# Side-chain substitutions in a minibinder against a protein tyrosine phosphatase

A lone tryptophan stood on a helix at the target site, a surface otherwise built mostly from loops that mixed glycines and aliphatic side chains with a tyrosine, histidines and charged groups. The target was a protein tyrosine phosphatase, a type of enzyme that removes phosphate from phosphorylated tyrosines.

Target sequence: MAFDHILVVCVGNICRSPMAEALLKQRFPNKTIDSAGVGALVGHPADPAALEIMSKQQIDITNHVAKQIDEQLAKKADLIFTMSDGQTKWIEERWPFCRGKTFKLGHWIDKDIADPYKHEISAFETAHQDIVDGLEQWADKIG

The starting binder was a helical protein of 63 residues: MKLTEKQRKAARSALNAGIMQKKFKPEVEGSADELAVEALVKYYGYSEALAKEMLEAYKKEQQ

All structures here were models of the target with the binder, and all outcomes were predictions drawn from them, not measurements. Each design was compared with the parent sequence, meaning the best one up to that point. The first parent, the starting binder, could not be placed on the target with confidence.

## Y43L

Y43L, in the binder's second helix, scored below the parent sequence. Leucine kept some hydrophobic character but gave up the aromatic ring and its hydroxyl. Neither version had a reliable position on the target, so no particular contact could be blamed.

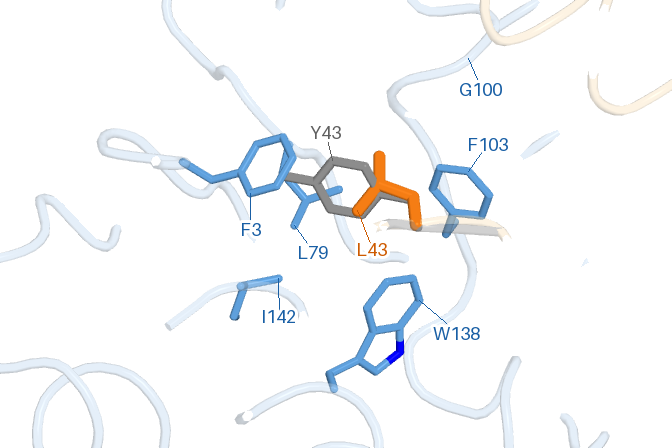
Y43L near target L79, F103 and W138, with the earlier binder overlaid on the new pose, the old side chain gray, the new one orange and target residues blue. The close-ups each come from a single predicted structure, whose polar contacts are dashed; some don't hold up in repeat predictions, and the text doesn't count them.

## Q21R+F24Y

The pair Q21R+F24Y was computed to be unfavorable. It added a positive charge and a ring hydroxyl to the binder's first helix. The binding mode remained uncertain, and the effects of the two substitutions could not be separated.

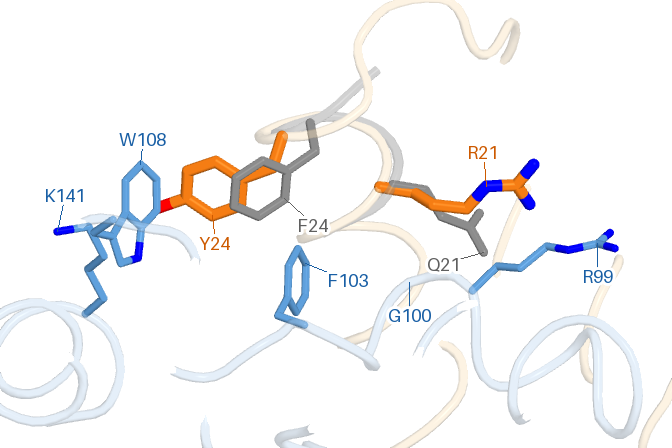
Q21R+F24Y near target R99, F103 and W108, with the earlier binder superimposed on the new pose.

## Y43F+A49E

Y43F+A49E was predicted to be neutral, and the parent sequence stayed. The binder lost a hydroxyl in helix 2 and gained a carboxylate in helix 3, still without a dependable pose. Set beside Y43L, this hinted that the ring mattered more than the hydroxyl, although the two substitutions might have offset each other.

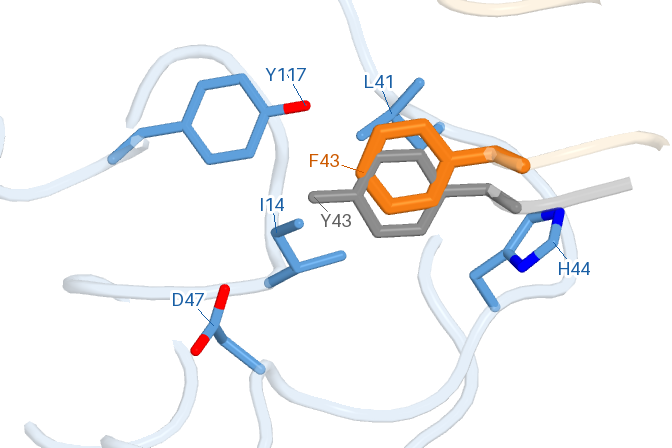
Y43F among target I14, L41, H44, D47 and Y117.

## A17G

In the binder's first helix, A17G was predicted to be deleterious. Glycine removed a methyl group and made the backbone more flexible, which could have cost either nonpolar surface or helix stability. The models were too uncertain to distinguish these explanations.

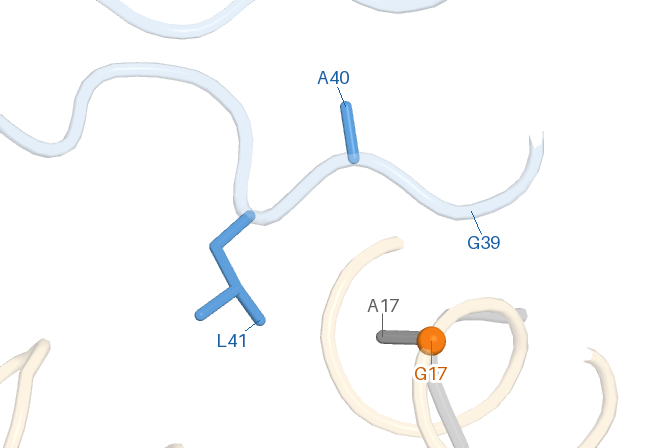
A17G beside target G39, A40 and L41.

## Y43W

Y43W scored about level with the parent sequence and was not kept. The binder's placement was still unresolved, but tolerance of the larger indole supported the idea that this helix 2 position accepted different aromatic rings.

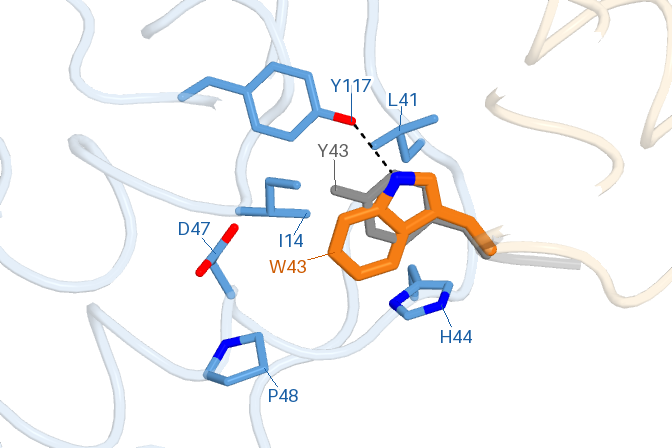
Y43W with target I14, L41, H44, D47, P48 and Y117.

## S13W

The helix 1 substitution S13W was computed to be unfavorable. A small polar side chain became the largest aromatic one. Crowding was a plausible cause, though there were no trustworthy contacts before or after to show it.

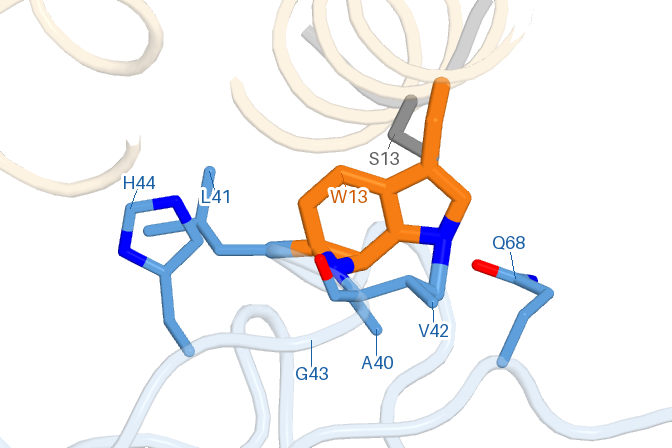
S13W near target L41, V42, H44 and Q68.

## Y44I

With Y44I, the design scored below the parent sequence. Isoleucine replaced a flat ring in the binder's second helix with a shorter, branched side chain unable to form hydrogen bonds. Neither complex was defined well enough to show which difference mattered.

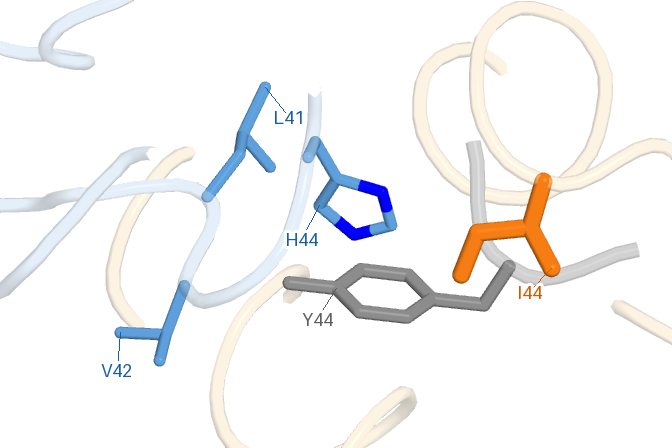
Y44I beside target L41, V42 and H44.

## Y44W

Y44W was predicted to be neutral and left the parent sequence unchanged. Like tyrosine, tryptophan offered an aromatic face and a hydrogen-bond donor, which may explain why it was tolerated where isoleucine was not. The pose remained in doubt.

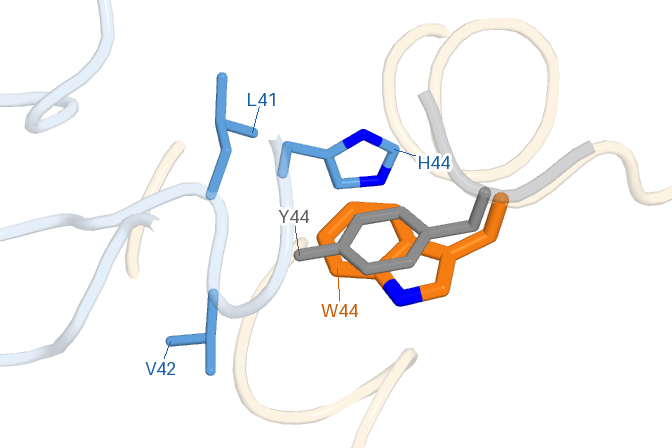
Y44W beside target L41, V42 and H44.

## Q21N

Q21N was computed to make little difference and was not carried forward. It shortened a helix 1 side chain by one methylene while preserving the amide. Neither length gave the binder a convincing place on the target.

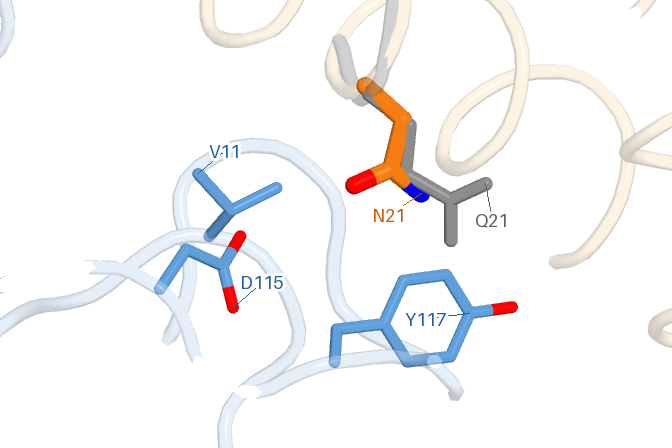
Q21N near target V11, D115 and Y117.

## Y43Q

Y43Q was predicted to be deleterious. No reliable contacts explained this, but the variants at binder position 43 formed a pattern: designs with phenylalanine or tryptophan held level, while those with leucine or glutamine fell. Apparently neither hydrophobicity nor hydrogen bonding alone could stand in for a ring.

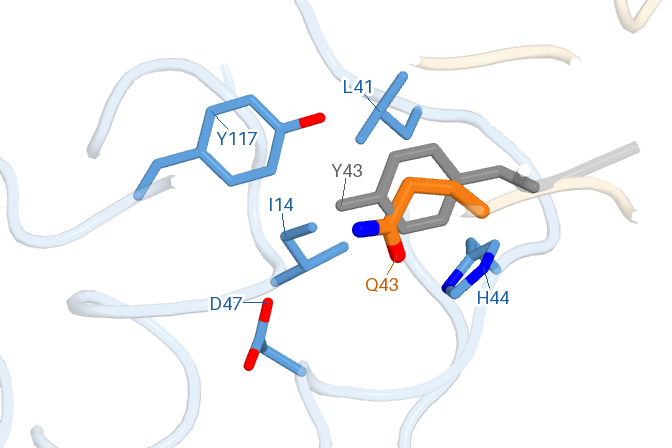
Y43Q among target I14, L41, H44, D47 and Y117.

## F24K

F24K scored below the parent sequence. It exchanged a hydrophobic ring at the end of the binder's first helix for a flexible, charged chain. This suggested that nonpolar surface was useful there, although neither version docked convincingly enough to identify a partner.

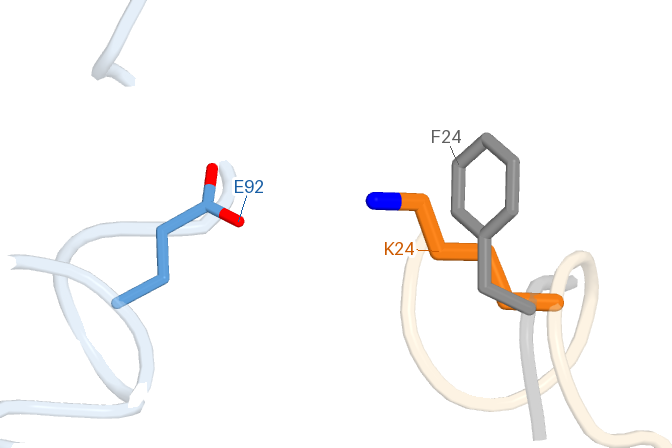
F24K near target E92, with the earlier binder overlaid on the new pose.

## K25L

In the loop after the binder's first helix, K25L was computed to be unfavorable. Leucine removed a positive charge and a hydrogen-bond donor. With both poses uncertain, the cause was unclear, and the starting binder remained the parent sequence.

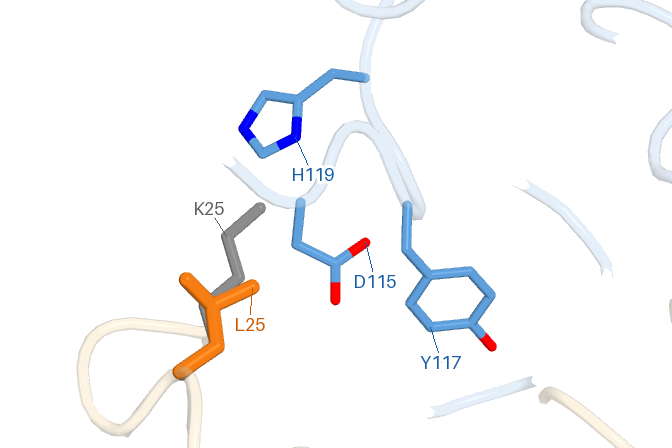
K25L near target D115, Y117 and H119.

## Q21F

Q21F was predicted to be beneficial and became the parent sequence. The binder now took up a confident pose, with F21 on helix 1 resting against target V11 and Y117. A phenyl ring plausibly suited these aliphatic and aromatic neighbors better than the amide of glutamine or asparagine, since it could be buried without giving up hydrogen bonds to water.

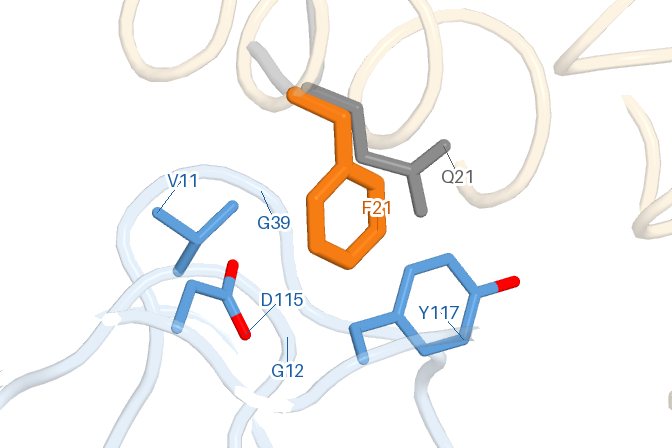
Q21F with target V11, G12, G39, D115 and Y117.

## M20F

M20F, next door on helix 1, scored below the new parent sequence and was dropped. Binder M20 had nestled against target V38, G39 and the site's tryptophan, W90. With phenylalanine there, the complex lost its well-defined arrangement. Methionine's flexible, unbranched chain probably fitted a space that a rigid ring could not, even though both were hydrophobic.

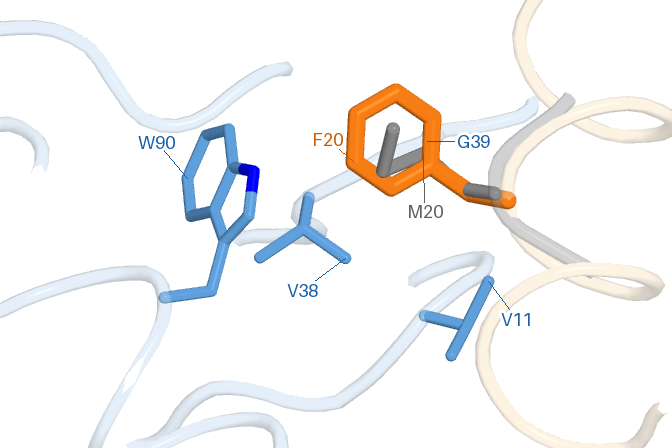
M20F among target V11, V38, G39 and W90.

## G30E

The loop substitution G30E was computed to be favorable and joined Q21F in the parent sequence. Binder G30 had made no persistent contact with the target, whereas E30 formed a salt bridge with target K118. Supplying a carboxylate within reach of that lysine was the likely source of the gain. The packing also shifted elsewhere, as binder F21 lost contact with target V11 and came to lie against target D115.

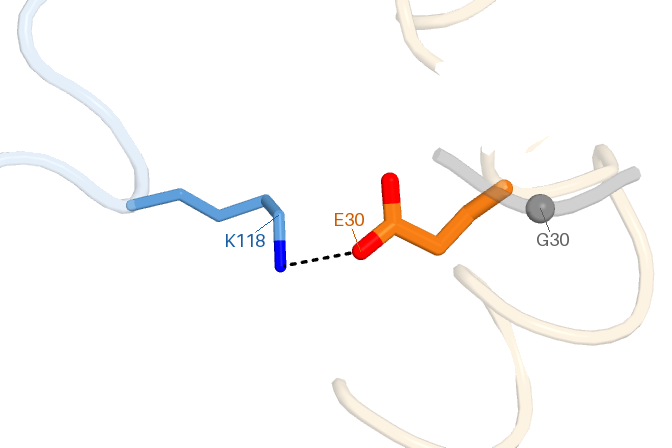
G30E and target K118.

## A17F+E53A

A17F+E53A scored far above the parent sequence, and both substitutions were carried forward. On helix 1, binder A17 had touched only target L41. F17 kept that contact and extended to target V11, G12 and Y117. Having no side chain, G12 presumably left room for a ring to settle among the larger residues around it.

Binder position 53, in helix 3, had no lasting target contact before or after. The contacts therefore pointed to F17 as the likelier contributor, but no design isolated it. The gain came even though binder F24 lost its contact with target V11, and binder L35 its contact with target K118.

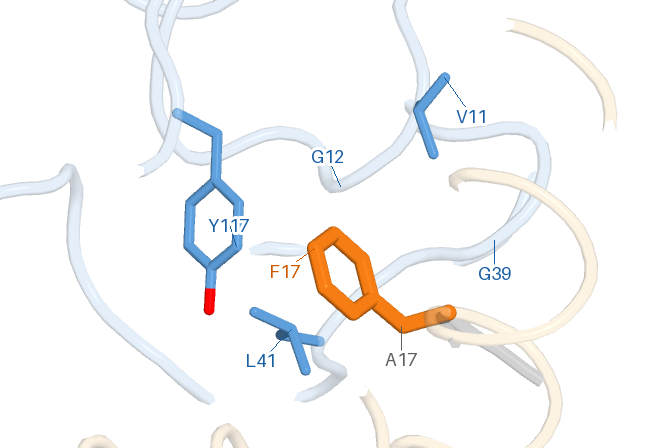
A17F among target V11, G12, G39, L41 and Y117.

## F21Y+F24L

F21Y+F24L was predicted to be strongly deleterious and was not kept. Binder F21 had lain against target D115 and Y117, but Y21 retained only Y117. Binder F24 had covered target G86, Q87 and W90, while L24 reached only G86. The neighboring binder K23 also lost contact with W90.

Leucine may have been too small to span that helical surface, and the tyrosine hydroxyl may have been awkward to accommodate near the target loop. Both positions lost packing, so the penalty could not be assigned to either alone.

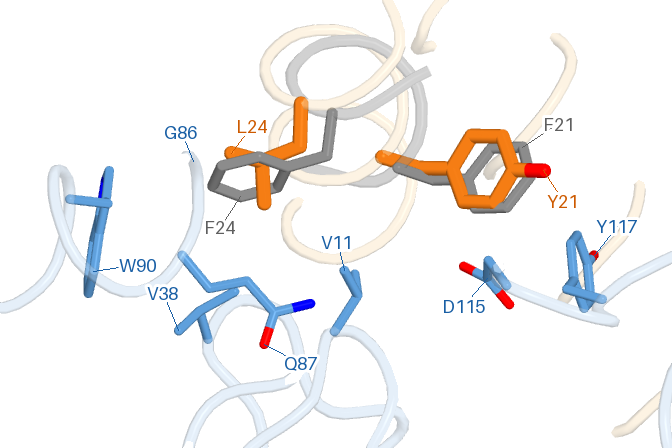
F21Y+F24L with target G86, Q87, W90, D115 and Y117.

## F17V+K25R

With F17V+K25R, the design scored far below the parent sequence, which was retained. Binder F17 had sat against target V11, G12, L41 and Y117, and binder K25 had formed a hydrogen bond with target H119. After the substitutions, the binder could no longer be placed reliably. Valine probably could not fill the ring's space, and its branching is less suited to a helix. Arginine preserved the charge but changed the donor's size and geometry, so it too may have contributed.

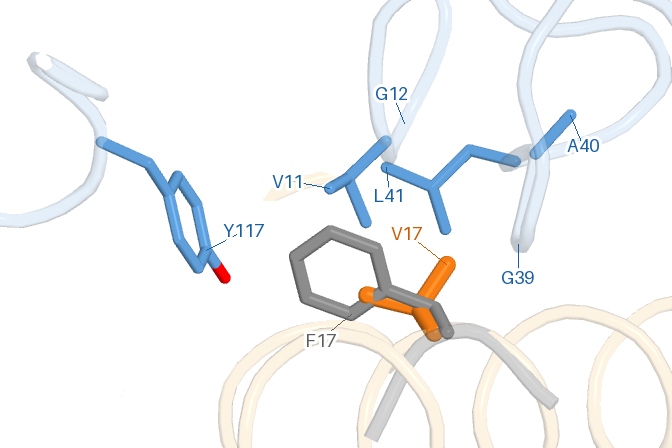
F17V near target V11, G12, L41 and Y117.

## The resulting binder

The best design was A17F+Q21F+G30E+E53A, which scored far above the starting binder and had a confidently predicted interface.

Final sequence: MKLTEKQRKAARSALNFGIMFKKFKPEVEESADELAVEALVKYYGYSEALAKAMLEAYKKEQQ

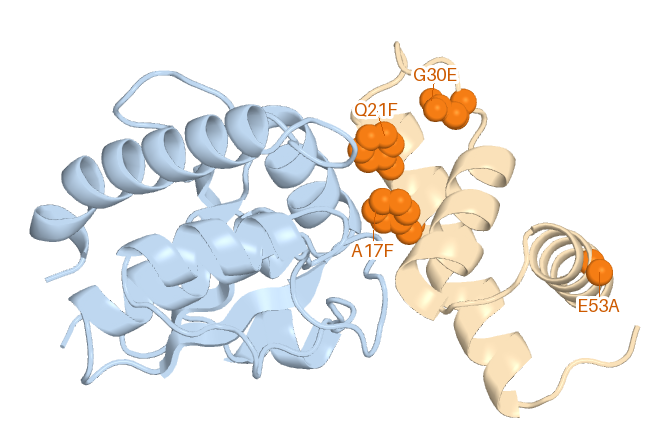
The whole final complex, with the target pale blue, the binder pale orange and the side chains changed by A17F+Q21F+G30E+E53A as orange spheres.

## What the predictions favored

The predictions favored a hydrophobic face on the binder's first helix. F17 and F21 shared target Y117, with F17 also covering V11, G12 and L41. Binder M20, K23 and F24 gathered around target W90. Shape appeared to matter as much as hydrophobicity: the best design had phenylalanine at 17, 21 and 24, but flexible methionine at 20 and a small serine at 13, against target V42.

On the second helix, aromatic side chains were preferred at 43 and 44, although those comparisons came before a reliable pose emerged. The final model offered a possible reason. Binder Y43 packed against target I14, L41, H44 and Y117, with a hydrogen bond to D47 and a backbone hydrogen bond to H44. Binder Y44 leaned on target H44 and hydrogen-bonded to the backbone of V42.

Polar partners completed the modeled interface. The acidic binder residues E30 and E38 formed salt bridges with target K118. Binder K25 hydrogen-bonded to target H119, and binder N16 to target Q68 and the backbone of V38.

The predictions argued against tryptophan at binder position 13, glycine at 17, phenylalanine at 20, lysine at 24, leucine at 25 and the nonaromatic replacements tried at 43 and 44. Q21R+F24Y, F21Y+F24L and F17V+K25R were disfavored as pairs. Overall, they favored aromatic rings against the target's loops, a flexible hydrophobic chain beside W90 and negative charge within reach of K118.